The nanobody in this series covers a mostly helical surface of the chaperone protein SicA, where acidic side chains lie beside a stretch of leucine, alanine, isoleucine and aromatic residues. The structures are models, so read every contact and every effect on binding as a prediction rather than a measurement.

The target sequence is: MEQQNTTNRNDNNTDAQLDEYTELVTEALQQGTSLKDLEGIPAELMDGVYRFAYDFYQQGKLEEAETFFRFLCLYDFNNSDYIMGLGAVKQLQKQYETALDLYALAYIHGDNDYRPMFYGGQCNLIIGEKEKAKYCFQKVYQHSSEQELKNRAQAYLELLTTSPSNDDNQG

The starting nanobody is: QLQLVESGGGLVQAGGSLRLSCTASGSANIMGWFRQGPGKEREFVAYIIILAGMIYYADSVKGRFTISRDNAKNTLYLQMNSLKSEDTAVYYCAAIEFGEKEFTVWGKGTRVTVSS

A model of the two together, with the target as the first chain:
Amino acid sequence: MEQQNTTNRNDNNTDAQLDEYTELVTEALQQGTSLKDLEGIPAELMDGVYRFAYDFYQQGKLEEAETFFRFLCLYDFNNSDYIMGLGAVKQLQKQYETALDLYALAYIHGDNDYRPMFYGGQCNLIIGEKEKAKYCFQKVYQHSSEQELKNRAQAYLELLTTSPSNDDNQG
Amino acid sequence: QLQLVESGGGLVQAGGSLRLSCTASGSANIMGWFRQGPGKEREFVAYIIILAGMIYYADSVKGRFTISRDNAKNTLYLQMNSLKSEDTAVYYCAAIEFGEKEFTVWGKGTRVTVSS
Repeated sequence: MEQQNTTNRNDNNTDAQLDEYTELVTEALQQGTSLKDLEGIPAELMDGVYRFAYDFYQQGKLEEAETFFRFLCLYDFNNSDYIMGLGAVKQLQKQYETALDLYALAYIHGDNDYRPMFYGGQCNLIIGEKEKAKYCFQKVYQHSSEQELKNRAQAYLELLTTSPSNDDNQG
Repeated sequence: QLQLVESGGGLVQAGGSLRLSCTASGSANIMGWFRQGPGKEREFVAYIIILAGMIYYADSVKGRFTISRDNAKNTLYLQMNSLKSEDTAVYYCAAIEFGEKEFTVWGKGTRVTVSS
């Protein structure tokens, strides 16, 4: 059974690249210092690291995804996609307040990207910060250019405004 | 209303050390330090994404300055070592609240003078 050289481009090379990327990422993070070698890393290699991080995230391999996204953030702390990725991993790990910090940063670096605000809303809702969650979803509904995201935010707003919080038990 | 109060500024000899503190009246997701030297525009020094533990420094202070936070005391620190005359400035604590795109909360500043 042969594979089209266009359809299975070097699966063994992909595994070798993953091993190489894993060694690079792990060594950089273990040293805990700014990586002087980051200046020489080709953008294509960083795109590869990002794809593996995203694949780990989709597979639910959250520890691996976190390691790769932390390295990506070290490489480019202004990249909103990298920061969003780390935030999403933290949210799935149920570290909602850490995720909120990362979403705050991702929102700053994004350009008309309200995904961090939307997922921040979800995190706030889960930790019982109902008014903060409403604020987040309102910002998405009012300002996002992505209709699907606005529709999802609207659904949350309708639920939150028509069904008072059980946590509102002021004595 | 989040309020920031800096302290710890003063006169120090070149090569010396100084630690600045910033006490916050509440929590913020991102806090940092800026400075404004004589005749210069205000410039970034360092910031921290509080619970994520991610820290960023300006190139001019890397290896000499360390930002940290005591979450129990709502206090942000800037440890400044190997001080140079170029570090003379008013140092400002600042914060970004969730949903903002810039530092919108500022302290009044604390003056640091590095003498030769």

Residues are numbered sequentially along each chain, not by an antibody scheme. Much of the covered surface belongs to the target helix that includes E97, D101, L105 and I108. Each design makes one swap in the running best, which at first is the starting nanobody.

The first design swaps I to W at position 30, where the isoleucine rests against target A104 and L105. It comes out far behind in the prediction, and the model finds no reliable placement for the binder. A likely reason is that tryptophan's rigid double ring needs more room than there is so close to the helix.

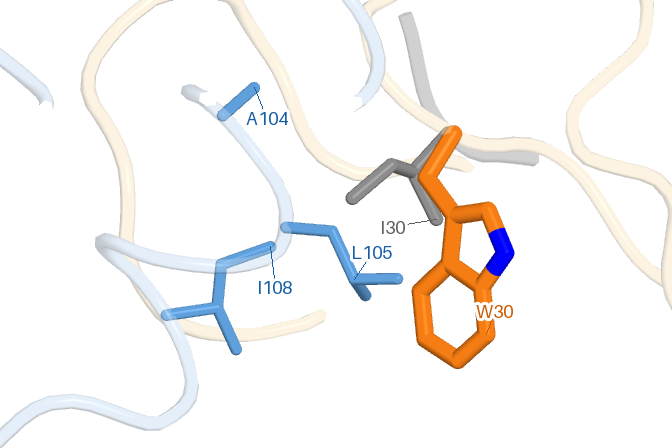
I to W at binder position 30, with the old side chain gray, the new one orange, and target A104, L105 and I108 blue. Dashes in these pictures mark polar contacts in a single prediction; only those that persist from model to model count as bonds in the text.

Binder A52 touches target L102 with its methyl group, and the next swap is A to L at position 52. The prediction puts this design far behind the starting nanobody. No dependable bound structure emerges. Leucine is a reasonable chemical partner for another leucine, so the difficulty is probably its size.

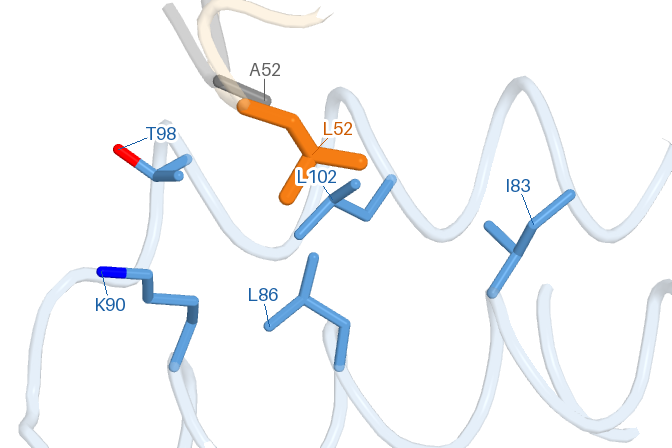
A to L at binder position 52, laid onto the earlier design's pose, near target L86, T98 and L102.

With M to V at position 54, the residue being replaced is a methionine that lies against target C73. This design comes out behind in the prediction. Its placement is uncertain, but valine is shorter and branches next to the backbone, so it may fail to reach the surface that methionine covers.

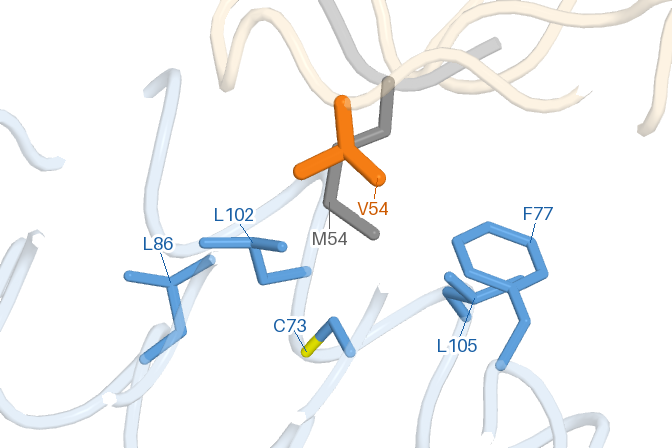
M to V at binder position 54, with target C73, F77, L86, L102 and L105.

Still working from the starting nanobody, a design swaps I to V at position 50, a residue that only grazes target D101. It comes out ahead in the prediction and becomes the running best, so V50 carries forward. Valine makes the same marginal contact, which leaves the gain unexplained by the contacts.

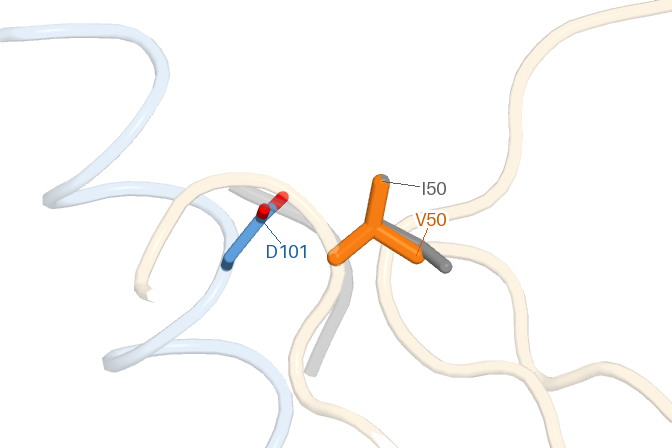
I to V at binder position 50, beside target D101.

In this running best, binder M54 touches target C73 and L102. Swapping M to Y at position 54 leaves the design about level in the prediction, and methionine stays. The tyrosine keeps target L102, gives up C73 and meets F77 and L86. Taken with the valine result, this suggests that the position needs hydrophobic reach, which either a flexible chain or a ring can supply.

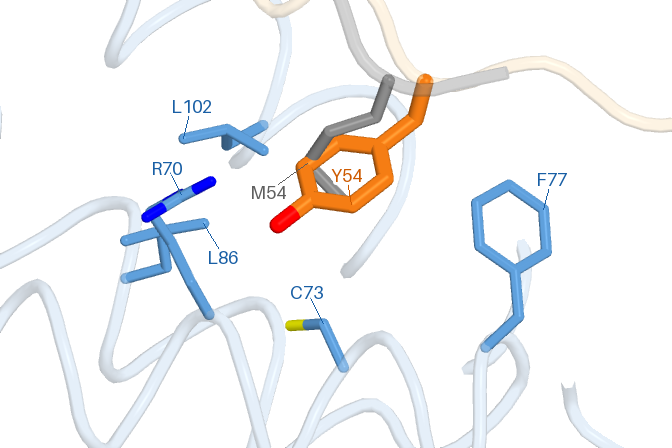
M to Y at binder position 54, among target R70, C73, F77, L86 and L102.

Next comes F to R at position 98. The phenylalanine nestles among target L100, Y103, A104, M117, G120 and C136. In the prediction the design falls far behind the running best, and the binder cannot be placed with confidence. This part of the target is largely nonpolar, so arginine would probably have to shed water from its charged end with no acidic partner to compensate.

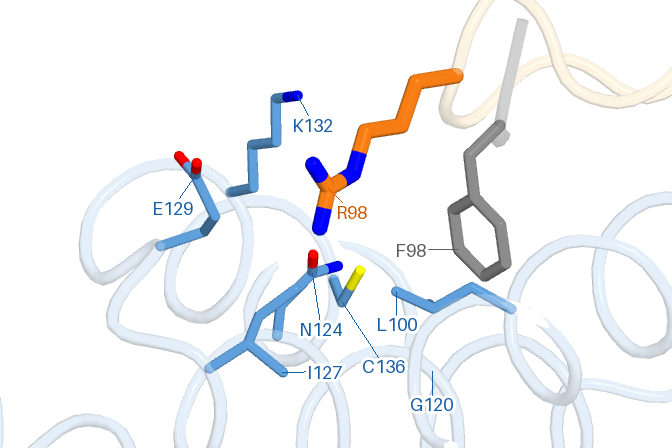
F to R at binder position 98, laid onto the earlier design's pose, with target residues including L100, G120 and C136.

Binder L51 lies against target E97, T98 and D101, and its backbone hydrogen-bonds to D101. With L to H at position 51, the design comes out ahead in the prediction, and H51 joins V50 in the running best. Histidine retains those contacts and adds side-chain hydrogen bonds to target E97 and D101. The backbones of binder V50 and A52 now also bond to D101, while binder Y47 loses target L105 and binder M54 loses target C73. A ring that can donate hydrogen bonds plausibly suits this acidic patch better than a hydrocarbon does.

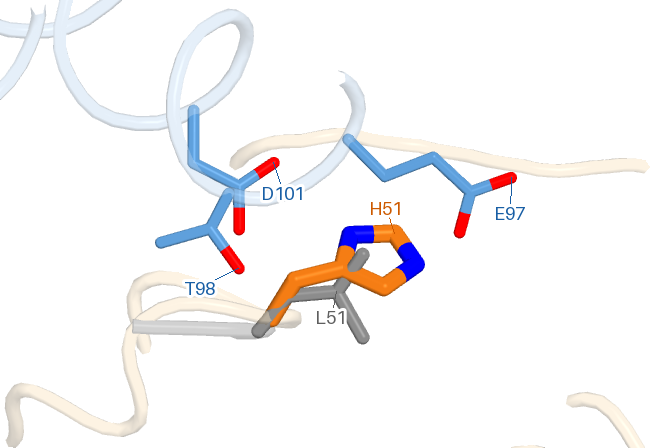
L to H at binder position 51, facing target E97, T98 and D101.

The following design swaps A to K at position 52, where alanine now combines its contact with target L102 and a backbone bond to target D101. It lands far behind in the prediction. Lysine keeps the backbone bond but lies against target T98 instead of L102. Although a positive charge looks attractive near acidic residues, the long side chain forms no salt bridge and, like leucine, seems too large for the site.

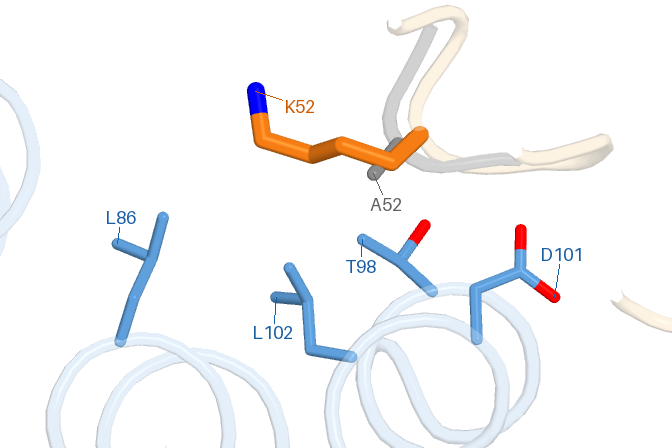
A to K at binder position 52, with target L86, T98, D101 and L102.

H to S at position 51 replaces the ring that hydrogen-bonds to target E97 and D101. The prediction places this design far behind the running best. Serine still bonds to target D101 and touches E97 and T98, but the bond to E97 is gone, as are the backbone bonds from binder V50 and A52 to D101. Serine is probably too short to span the acidic side chains and hold the surrounding loop in place.

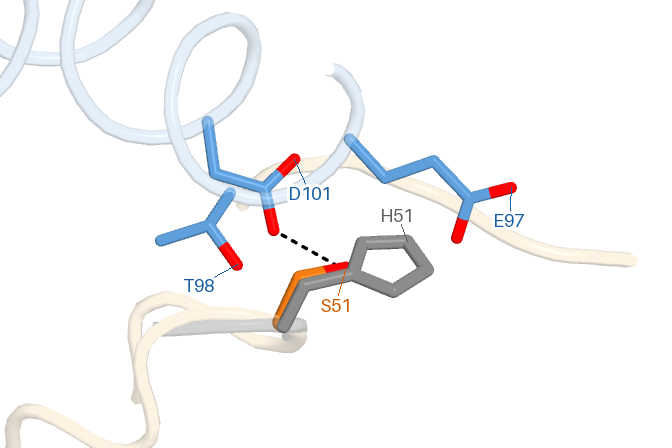
H to S at binder position 51, beside target E97, T98 and D101.

Binder T104 has no lasting contact with the target. After swapping T to S at position 104, the design comes out about even in the prediction, and threonine is kept. Serine does not engage the target either, so the missing methyl group presumably matters little.

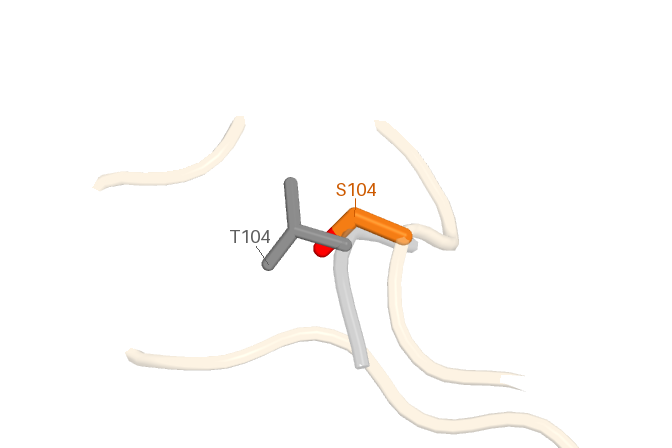
T to S at binder position 104, with no target residue close enough to draw.

Another design swaps A to V at position 52, again replacing the methyl group that meets target L102. The prediction is essentially unchanged, and alanine remains. Valine preserves that contact and the backbone bond to target D101, and also leans on D101, while binder I49 loses touch with target L105. The site appears to accept a small increase in bulk, short of leucine or lysine.

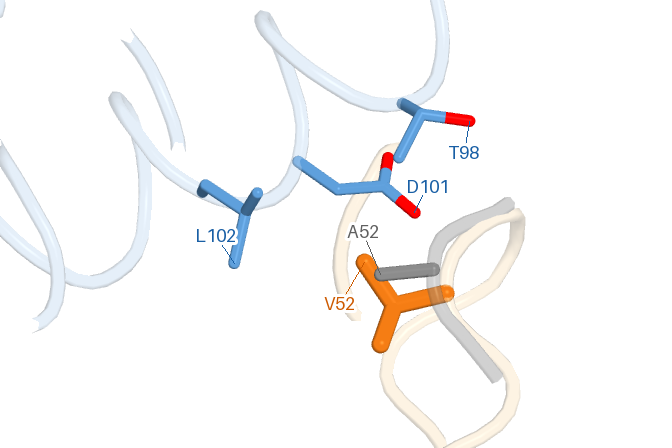
A to V at binder position 52, near target T98, D101 and L102.

The histidine that rests on target E97, T98 and D101 and bonds to the acidic pair is next exchanged, H to I at position 51. This design comes out far behind in the prediction. Isoleucine touches the same residues and keeps the backbone bond to target D101, but its side chain cannot form hydrogen bonds. Alongside leucine and serine, it suggests that histidine's advantage lies in having both reach and polarity.

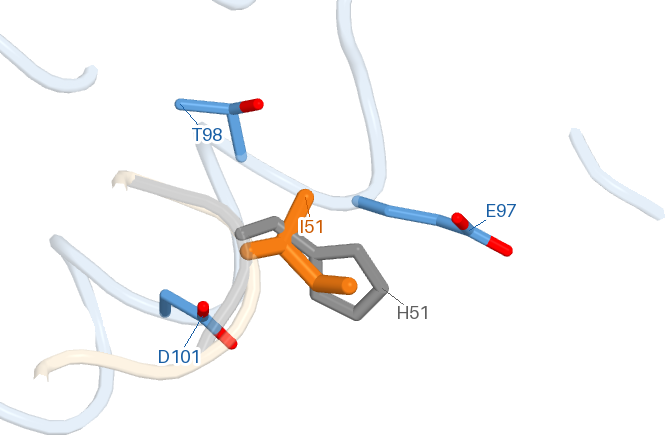
H to I at binder position 51, with target E97, T98 and D101.

Binder I49 sits against target D101 and L105, and I to L at position 49 moves a branch without changing the side chain's size. The prediction puts the design ahead, so the running best now carries L49, V50 and H51. Leucine adds target L102 to the old contacts. Binder Y47 regains target L105, and binder M54 settles against target C73 and L102. The altered shape probably lets these neighbors fit the hydrophobic face of the helix more closely.

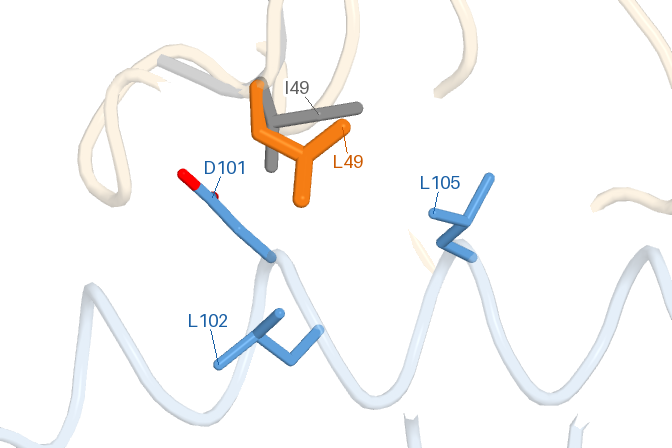
I to L at binder position 49, against target D101, L102 and L105.

On this new background, T to S at position 104 is tried again, with the threonine still making no steady contact. The design is about level in the prediction and is not carried forward. Serine likewise stays clear of the target, as expected for a position outside the interface.

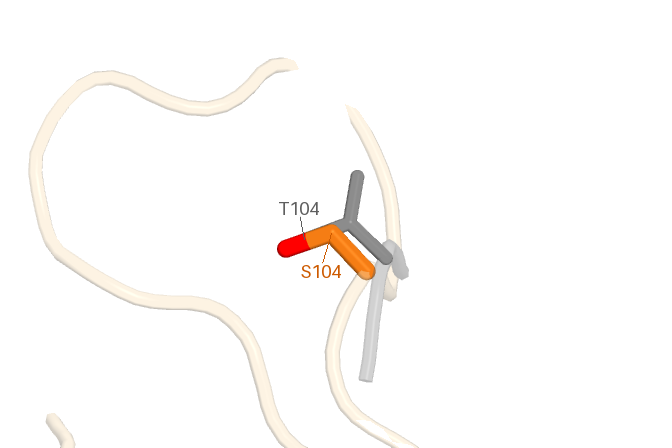
T to S at binder position 104, with no target residue within drawing distance.

E to W at position 100 replaces a glutamate that only brushes target Y107, I108 and Y135. The result is neither ahead nor behind in the prediction, and glutamate stays. Tryptophan lies against target K132, and the binder's own E97 gains contact and a salt bridge with that lysine. Meanwhile binder K101 shifts to target Y135, giving up its contact with target Y107 and its bonds to the backbone of Y107 and G110. The gains and losses may simply cancel.

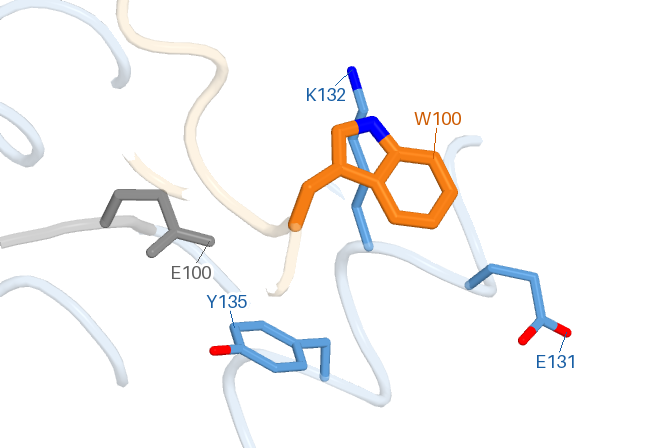
E to W at binder position 100, with the old binder laid onto the new pose, near target E131, K132 and Y135.

Binder N29 touches target L100 and D101 and hydrogen-bonds to D101. Swapping N to L at position 29 gives roughly a tie in the prediction, so asparagine remains. Leucine loses the bond but adds contact with target A104, while binder H51 picks up target T98 and drops its bond to target E97. At this border between acidic and nonpolar surface, extra packing seems to offset the lost hydrogen bonding.

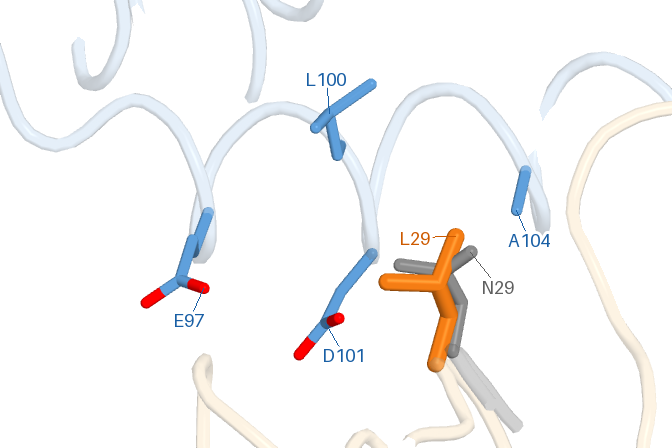
N to L at binder position 29, with target E97, L100, D101 and A104.

K to N at position 101 shortens a lysine that lies along target Y107 and bonds to the backbone of target Y107 and G110. The design comes out about even in the prediction, and lysine is retained. Asparagine keeps the contact with Y107 without those bonds, which suggests that they contribute little to predicted binding.

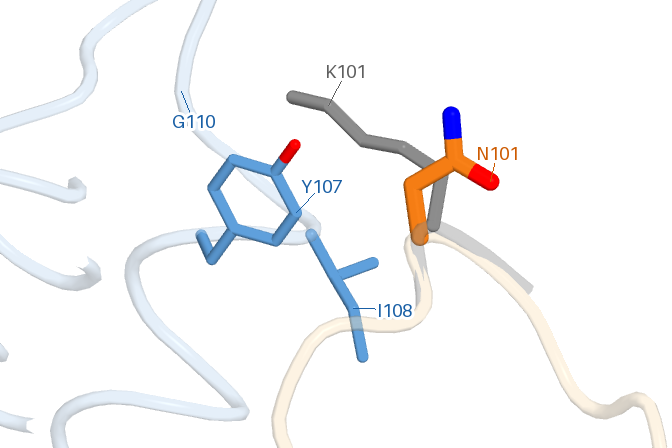
K to N at binder position 101, beside target Y107, I108 and G110.

The overall best design combines I to L at position 49, I to V at position 50 and L to H at position 51. It comes out far ahead of the starting nanobody in the prediction, and its interface is modeled with confidence.

Its sequence is: QLQLVESGGGLVQAGGSLRLSCTASGSANIMGWFRQGPGKEREFVAYILVHAGMIYYADSVKGRFTISRDNAKNTLYLQMNSLKSEDTAVYYCAAIEFGEKEFTVWGKGTRVTVSS

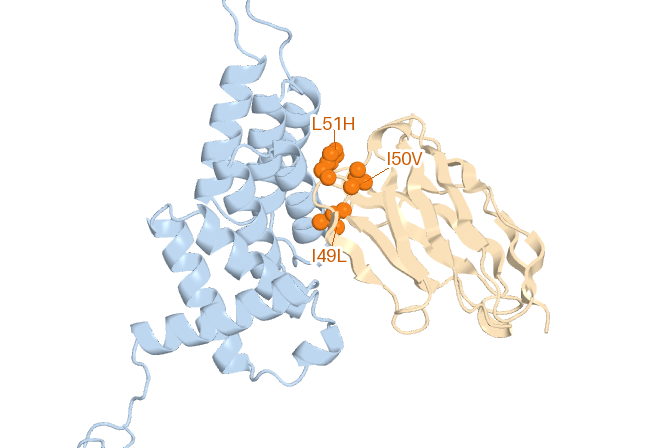
The whole final complex, with the target pale blue, the binder pale orange and the side chains that differ from the start as orange spheres.

Against this surface of SicA, the predictions favor a binder that hydrogen-bonds to the acidic patch and fits closely over the nonpolar surface beside it. Of the residues tried at binder position 51, histidine does best, reaching target E97 and D101 while the backbone of positions 50 to 52 also bonds to D101. For the nonpolar surface, the predictions favor leucine at binder position 49 against target L102 and L105, isoleucine at 30 against target A104 and L105, and phenylalanine at 98 among target L100, Y103 and M117. Position 52 does best with something small, alanine or valine, and position 54 with the reach of methionine or tyrosine.

Binder positions 29, 100, 101 and 104 tolerate the swaps tried, without predicted benefit. The predictions argue against tryptophan's bulk at 30, long side chains at 52, a short branched one at 54, arginine's charge at 98, and either serine or a purely hydrocarbon side chain at 51.